Interviewer: How does a binder grip a surface where greasy side chains lie among charges, amides and exposed glycine backbone? That is the problem at this site on an SRPBCC family protein from a Gammaproteobacteria bacterium.

The target sequence is: MKKLDMQTTVEASPEDVWKLIGGFNTLPDWHPLVQKSDLERGGVMRRLSLLGGGSIVERLEHFSNNDRVYTYSIIDAPLPVRNFVATLKVREGKDGKGSIIEWASEFEPAAGVSESDAAKSIEEVYKSGLENLRKLFGGR

The starting 90-residue minibinder is: MPALSAADFAEIRSFALTGARDDGSPEALREYARRQALLSKLAEVLEGLERGDRRARAEAERILREIARVDPEAHRKLLRFLRRRGFPVR

Predicted starting complex, target first:
């Protein structure tokens, strides 16, 4: 079981950040690698269309507006992982100023893939998204 | 009609969260998911209205009526927001 936990700090409030990123169908609005998100199965599944082609299907596993967190799993993806679960969370920043955005996951590498290579694939996705959130919400 | 910004669409989607149950139950998850689907569809329809799609107004009003049945308070807030932005829906 490989674990990743990546985070960034932004100047915007948790409420403002959560308004953009807390919707299960809002990924195209902030993640530069995602062109489109279509909700399926009454909104518990999202089908992501990726920049450059390909798709990811994910299921919503847990959501809390009060805790500003949701958890999802990958159903189908062109990523070298299996048994993948991830959490996206927003919390107050240091001294109640700004926000910390945390994107964490647990997974196993796909057959024939090292943990390091599987982790790099996920890290690139999180880095791209978190970097853009710093631009949108005032990083550092 | 003025164009809606990305922030405006984020605000529209946020109304799904106003009165939703938040106790971690399977029922709360399904309620959140249903609300998110309705508001995502509304956002698509409102983009069509900005482009002059003649069917979009009626479809937006149909979706707003469904939101009213699910969460009357969220519906009122959403209508005020939309009317302020130049979308005179009912």
């Amino acid at each position: 079981m490989k674990k990743l936990d990546m985070q960034t700090t932004v100047e915007a409030s948790p409420e403002d950040v959560w308004k953009l990123i807390g919707g299960f169908n809002t990924l195209p609005d902030w993640h530069p690698l995602v062109q489109k998100s279509d909700l399926e199965r009454g909104g518990v599944m999202r089908r992501l269309s990726l920049l450059g082609g390909g798709s990811i299907v994910e299921r919503l596993e847990h959501f809390s507006n009060n805790d500003r967190v949701y958890t999802y799993s990958i159903i189908d993806a062109p990523l070298p992982v299996r048994n993948f679960v991830a959490t996206l969370k927003v919390r107050e920043g240091k001294d109640g100023k700004g926000s910390i955005i945390e994107w964490a996951s647990e997974f196993e590498p796909a057959a024939g893939v090292s943990e390091s290579d599987a982790a790099k694939s996920i890290e690139e996705v999180y880095k791209s998204g978190l970097e853009n959130l710093r631009k949108l919400f005032g990083g550092r | 009609m003025p164009a809606l910004s990305a922030a405006d669409f984020a605000e529209i989607r946020s109304f799904a969260l106003t009165g939703a149950r938040d106790d971690g139950s399977p029922e709360a998850l399904r309620e959140y998911a249903r609300r998110q689907a309705l508001l995502s569809k509304l956002a698509e329809v409102l983009e069509g209205l900005e482009r002059g799609d003649r069917r979009a107004r009626a479809e937006a009003e149909r979706i707003l009526r469904e939101i009213a049945r699910v969460d009357p308070e969220a519906h009122r807030k959403l209508l005020r927001f939309l009317r302020r932005r130049g979308f005179p829906v009912r």

Designer: Every structure and outcome here is a computed view of the interface, not a laboratory measurement.

Interviewer: Take Ala10Val and Ser14Tyr, in the binder's first helix. The alanine rests on target Leu20, and the serine grazes target Lys19. I claim this variant binds better. Agree or disagree?

Designer: Agree, it is predicted to bind better, and becomes the incumbent, the design to build on. Both new side chains lie against target Lys19, and the valine keeps Leu20. Extra buried surface probably helps, though either substitution could be responsible.

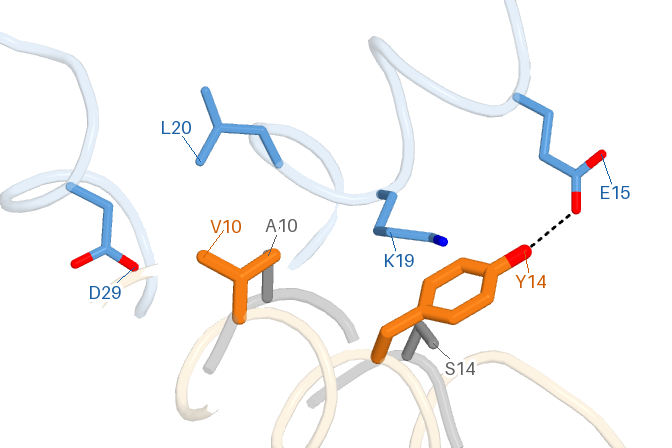
Ala10Val and Ser14Tyr, old side chains gray and new ones orange, with target Lys19 and Leu20 in blue. In every panel, a dashed line is a polar contact in that particular model; the text follows the consensus of the predictions, so the two can differ.

Interviewer: Thr18Val and Ala20Leu alter loop residues with no lasting target contact. Would this variant outcompete the incumbent?

Designer: No, it is expected to lose. The new leucine reaches target Phe63, but binder Leu17 trades its backbone hydrogen bond to target Asn65 for simple packing. The loop may settle less favorably.

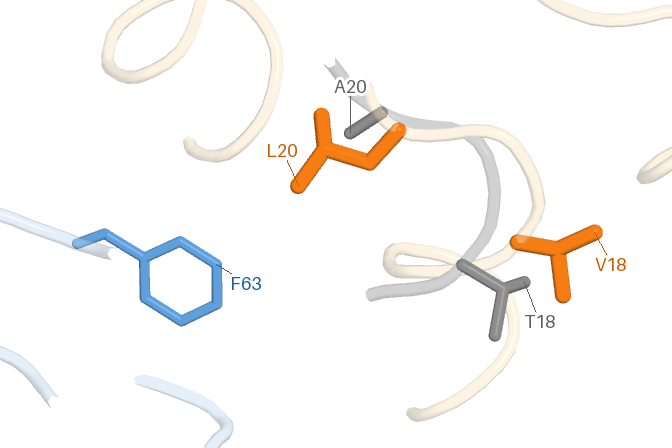
Ala20Leu and Thr18Val with target Phe63.

Interviewer: Binder Tyr14 touches target Lys19. In the second helix, Leu29 covers target Leu60, Glu61 and His62, Ala33 meets target Gly43 and Val44, and Ser40 hydrogen-bonds to target Asn25. Is binding impaired by Tyr14His, Leu29Arg, Ala33Val and Ser40Asn?

Designer: Yes, severely, in the prediction. No reliable bound arrangement emerges, so contacts cannot tell us which substitution is at fault.

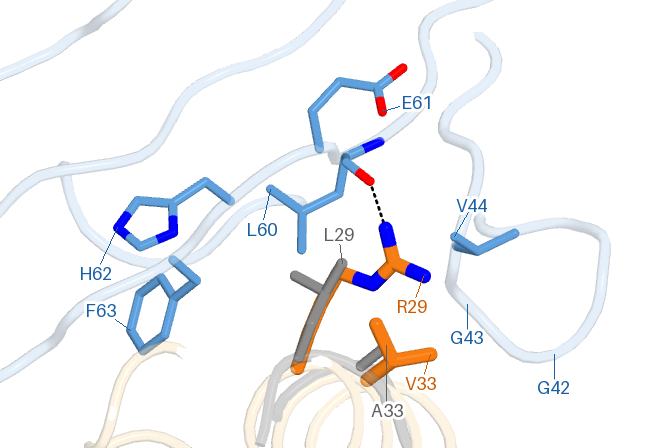
Leu29Arg and Ala33Val with target Gly43, Val44, Leu60 and His62.

Interviewer: In the first helix, Arg13 forms a salt bridge with target Asp29, and Leu17 lies on target Gly22 and Phe63. True or false: Arg13Gly with Leu17Gln weakens binding.

Designer: True, predicted binding weakens. Glutamine keeps the leucine's contacts and adds a hydrogen bond to the backbone of target Gly22, but the salt bridge goes, and binder Gln36 leaves target Gly23. Losing the charge pair, or loosening the helix with glycine, could explain it.

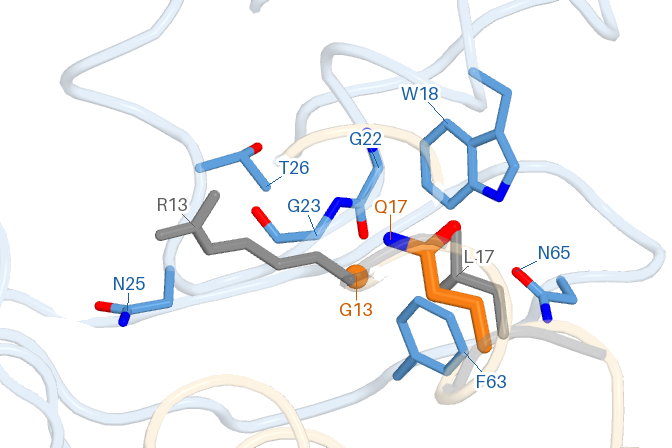
Leu17Gln and Arg13Gly with target Gly22, Phe63 and Asn65.

Interviewer: Asp22 in the binder's loop hydrogen-bonds to target Ser64 and Asn66, and to the backbone of Asn65 and Asn66. Ala37, in the second helix, skims target Leu39, Gly42 and Gly43. Suppose I claim Asp22Ser with Ala37Ile binds better?

Designer: I disagree; it is predicted to bind far worse. Isoleucine settles against those neighbors, and serine still bonds to target Ser64 and Asn66, but the bonds to the backbone of Asn65 and Asn66 vanish. A hydroxyl probably cannot replace the carboxylate's network, although isoleucine may contribute to the loss.

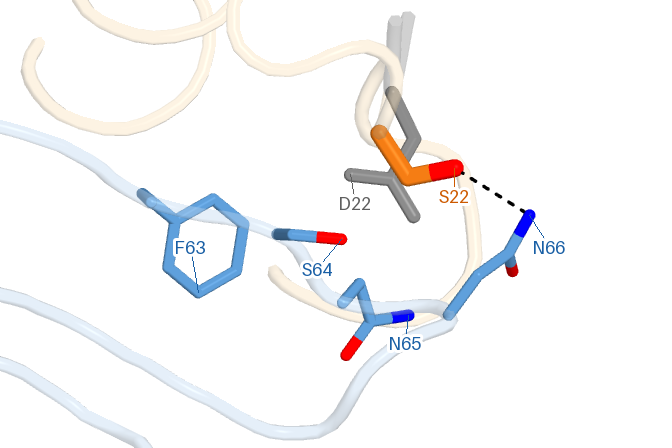
Asp22Ser with target Ser64, Asn65 and Asn66.

Interviewer: Consider Tyr14Phe, Leu17Gln, Ser40Phe and Glu44Gln. On the target, the tyrosine meets Lys19, the leucine Gly22, Phe63 and Asn65, and the serine Asn25, while the second helix's glutamate sits near the like-charged Asp38. Would this variant outcompete the incumbent?

Designer: No, it is expected to lose heavily. Binder Phe14 keeps target Lys19, but Gln17 makes only glancing contact, and Phe40 lies on target Asn25 and Thr26 without the hydrogen bond. Those losses seem to outweigh any relief of repulsion.

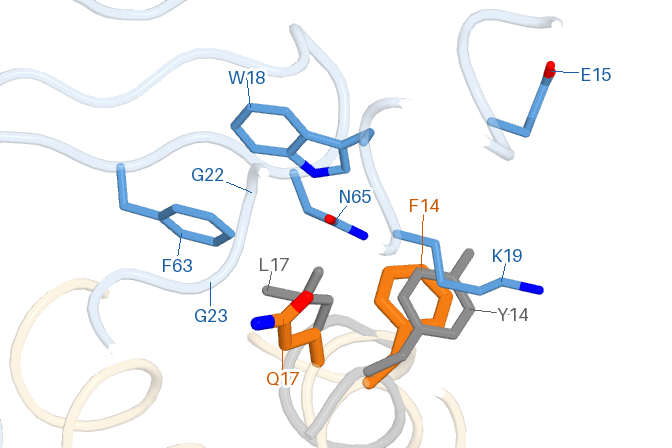
Leu17Gln and Tyr14Phe with target Lys19, Gly22 and Phe63.

Interviewer: Binder Arg13 pairs with target Asp29, and Ala37 only brushes the patch around target Leu39. Is binding impaired by Arg13Lys and Ala37Val?

Designer: Not at all; predicted binding is enhanced, and both carry forward. Lysine preserves the salt bridge, while valine rests against target Leu39. That hydrophobic contact is a plausible cause, but neither substitution appears alone.

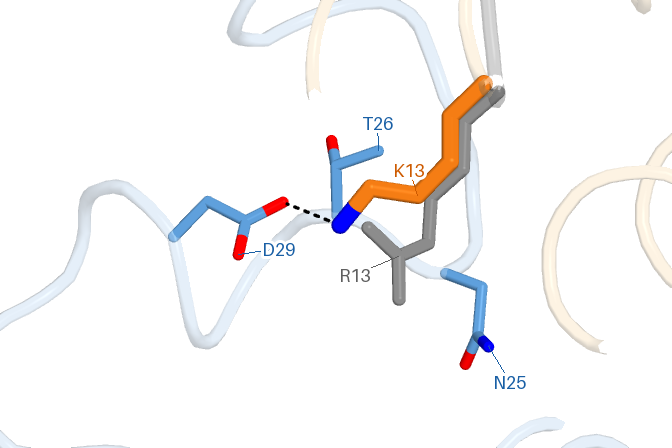
Arg13Lys with target Asn25, Thr26 and Asp29.

Interviewer: Now Tyr14Asp, Leu17Asn, Asp22Leu and Gln36Asn. The old residues touch, respectively, target Lys19, the patch around Phe63, the stretch from Ser64 to Asn66, and Gly23. True or false: binding weakens.

Designer: True, it is computed to be much weaker, with no trustworthy placement on the target. Removing both hydrophobic packing and the loop's carboxylate is a likely cause, but there are no contacts to confirm it.

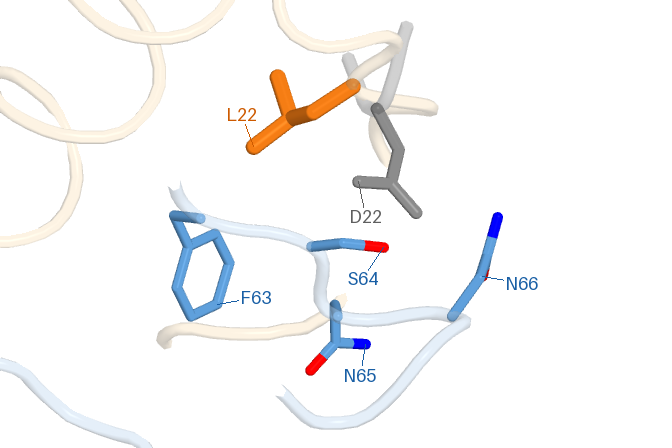
Asp22Leu, laid onto the earlier design's pose, with target Ser64, Asn65 and Asn66.

Interviewer: Binder Ala33 sits against target Gly43 and Val44, and Val37 against target Leu39. My claim is that Ala33Leu with Val37Phe binds better. Agree?

Designer: Disagree; modelled binding is far worse. Leucine adds target Leu60 and phenylalanine keeps Leu39, yet binder Val10 loses target Lys19, Leu29 loses target His62, and Tyr32 loses its hydrogen bond to the backbone of target Gly22. The added bulk may wedge the second helix out of position.

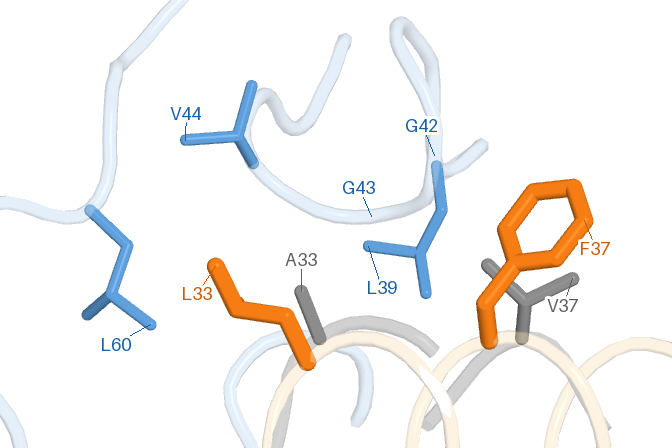
Ala33Leu and Val37Phe with target Leu39, Gly43, Val44 and Leu60.

Interviewer: Binder Val10 and Tyr14 both touch target Lys19, and the valine also meets target Leu20. Would Val10Ala with Tyr14Glu outcompete the incumbent?

Designer: No, it is predicted to lose by a wide margin. Both new residues merely graze target Lys19, with no salt bridge from the new glutamate. Binder Glu11 stops packing there too, although Leu17 gains target Trp18 and Lys19. Lost packing at position 10 may matter, but the effects are not separated.

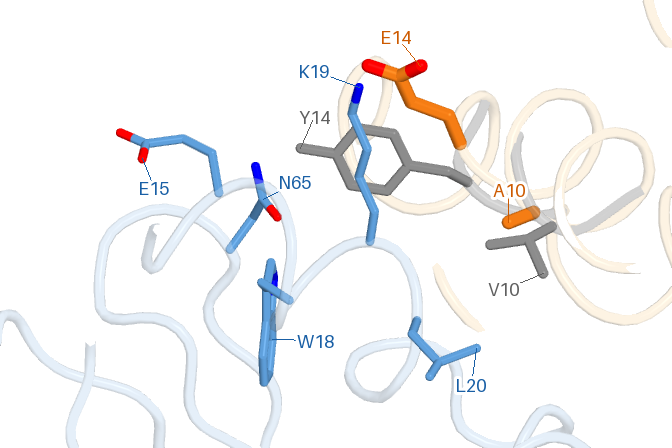
Tyr14Glu and Val10Ala with target Trp18, Lys19 and Leu20.

Interviewer: Is binding impaired by Tyr14Lys and Leu29Arg, replacing the ring on target Lys19 and the leucine across target Leu60, Glu61 and His62?

Designer: Yes, the predicted loss is large. Arginine bonds to the backbone of target Leu60 but gives up His62. The new lysine touches target Lys19 and Leu20, while binder Val10 moves from Lys19 to target Asp29 and binder Glu11 loses its packing and salt bridge. Position 29 may need a nonpolar side chain, and neighboring lysines may repel.

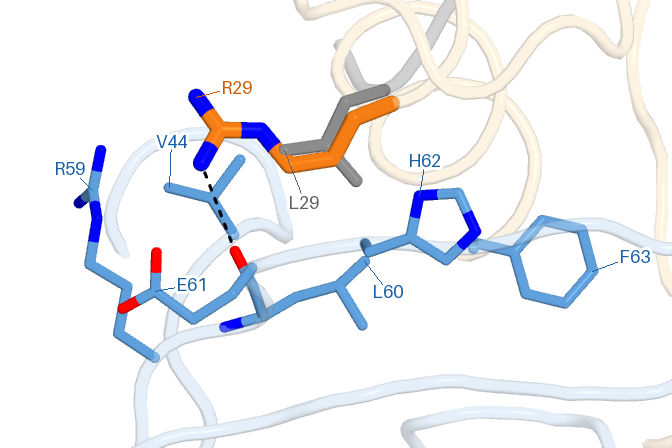
Leu29Arg with target Leu60, Glu61 and His62.

Interviewer: Tyr14His, Asp22Thr, Gln36Thr and Ser40Tyr replace the partners of target Lys19, Ser64 through Asn66, Gly23 and Asn25, in that order. True or false: this variant is weaker.

Designer: True, far weaker by prediction, and its position on the target is uncertain. Disrupted hydrogen bonding is a reasonable guess, with no dependable contacts behind it.

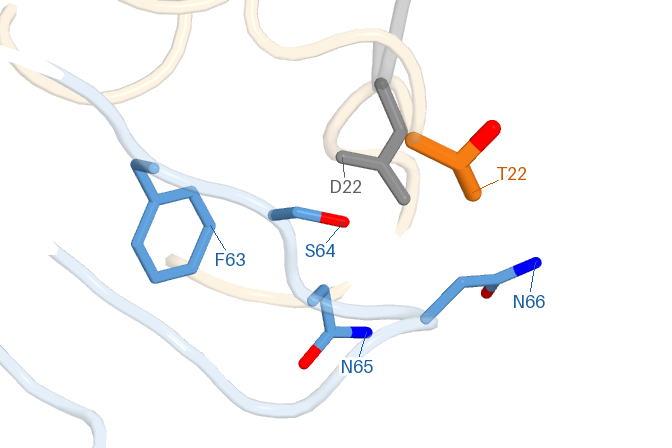
Asp22Thr with target Ser64, Asn65 and Asn66.

Interviewer: Binder Tyr14 leans on target Lys19, and Arg34, in the second helix, just reaches target Gly42. I claim Tyr14Arg with Arg34Glu binds better. Agree or disagree?

Designer: Disagree; it is predicted to bind worse. The glutamate stays peripheral, and the new arginine packs against target Lys19 and bonds to its backbone. However, binder Val10 shifts from Lys19 to target Asp29, Glu11 loses its packing, and Gln36 leaves target Gly23. A positive charge beside the lysine may unsettle its neighbors.

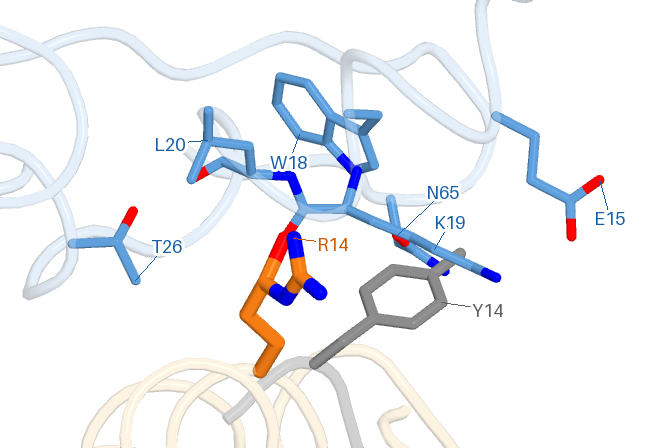
Tyr14Arg with target Trp18, Lys19 and Leu20.

Interviewer: Binder Leu17 covers target Gly22, Gly23 and Phe63 and bonds to Asn65, while Asp22 holds target Ser64 through Asn66. Would Leu17Phe with Asp22Ala outcompete the incumbent?

Designer: No, it is expected to lose. Phenylalanine retains only target Phe63, and alanine makes no persistent contact. The missing hydrogen bonds probably account for it.

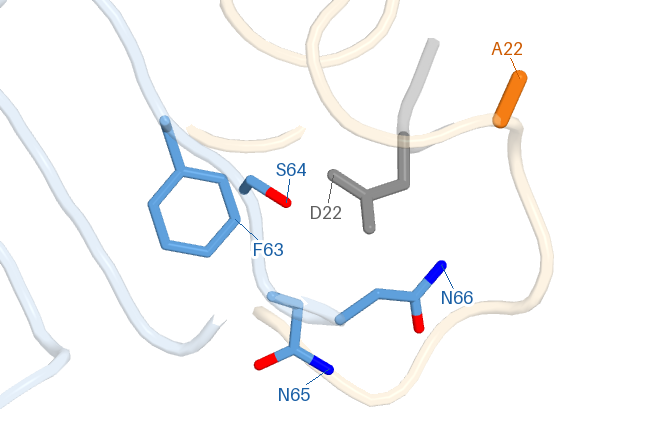
Asp22Ala with target Ser64, Asn65 and Asn66.

Interviewer: Binder Glu11 and Lys13 form salt bridges with target Lys19 and Asp29 respectively, Tyr14 lies on target Lys19, and Ala20 has no regular partner. Is binding impaired by Glu11Leu, Lys13Arg, Tyr14Ser and Ala20Leu?

Designer: Not at all; it is predicted to improve, making this the incumbent. Binder Leu11 loses contact and Val10 leaves target Lys19, but Ser14 still touches it. Arg13 keeps the salt bridge and adds target Thr26, and binder Leu20 reaches target Phe63. Binder Leu17 gains target Trp18, and Gln36 gains target Phe24. Broader packing probably outweighs the losses. Ala20Leu fares worse alongside Thr18Val, so its company seems to matter.

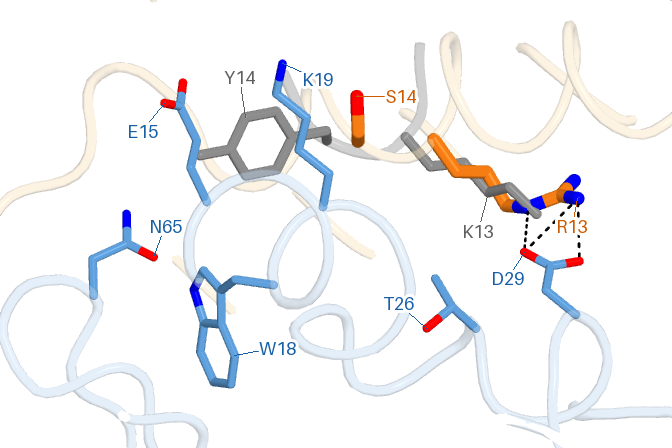
Tyr14Ser and Lys13Arg with target Lys19, Thr26 and Asp29.

Interviewer: Binder Leu29 spans target Leu60 to His62, and Ala33 touches target Gly43. True or false: Leu29Arg with Ala33Glu weakens binding.

Designer: True, computed binding is far weaker, and no credible complex forms. Burying charges against this patch is probably costly, though no contacts are available to show it.

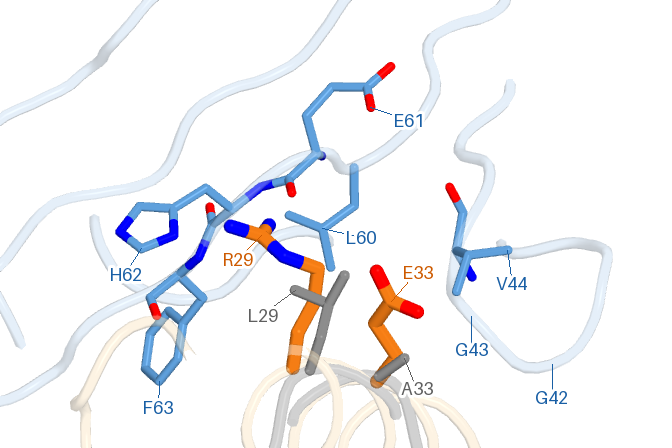
Leu29Arg and Ala33Glu, laid onto the earlier design's pose, with target Gly43, Leu60 and His62.

Interviewer: Which design comes out best overall?

Designer: The one carrying Ala10Val, Glu11Leu, Ala20Leu and Ala37Val, with positions 13 and 14 back at their original arginine and serine. It is predicted to bind far better than the start, with a confidently modelled interface.

Its sequence is: MPALSAADFVLIRSFALTGLRDDGSPEALREYARRQVLLSKLAEVLEGLERGDRRARAEAERILREIARVDPEAHRKLLRFLRRRGFPVR

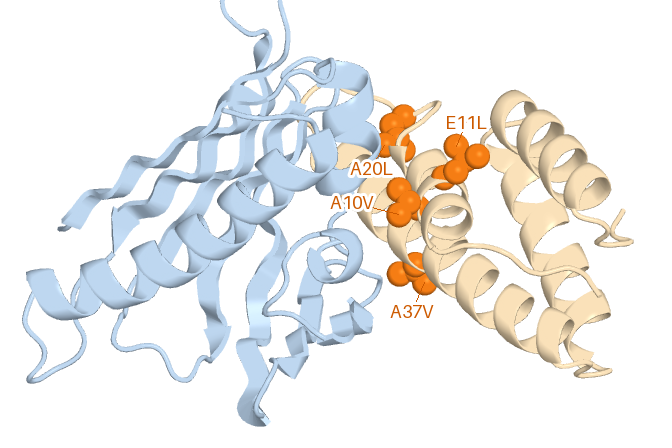
The whole final complex, target pale blue and binder pale orange, with side chains that differ from the start as orange spheres.

Interviewer: What does this target want from a binder?

Designer: The predictions favor moderately sized hydrophobic side chains: Val10 on target Leu20, leucines at 17 and 20 on target Phe63, Leu29 across target Leu60 to His62, and Val37 on target Leu39, with a small Ala33 against target Gly43.

They also favor polar anchors: Asp22 bonding to target Ser64 through Asn66, a positive residue at 13 for target Asp29, and Ser40 for target Asn25. Binder Tyr32, never varied, and Gln36 bond to exposed backbone around target Phe24. Neither the salt bridge from position 11 nor a ring at 14 appears essential.

Because substitutions come in groups, individual preferences remain inferences. Still, the predictions argue against charge at 14, 29 or 33, against enlarging 33 and 37 together, and against giving up Leu17, Asp22 or Ser40.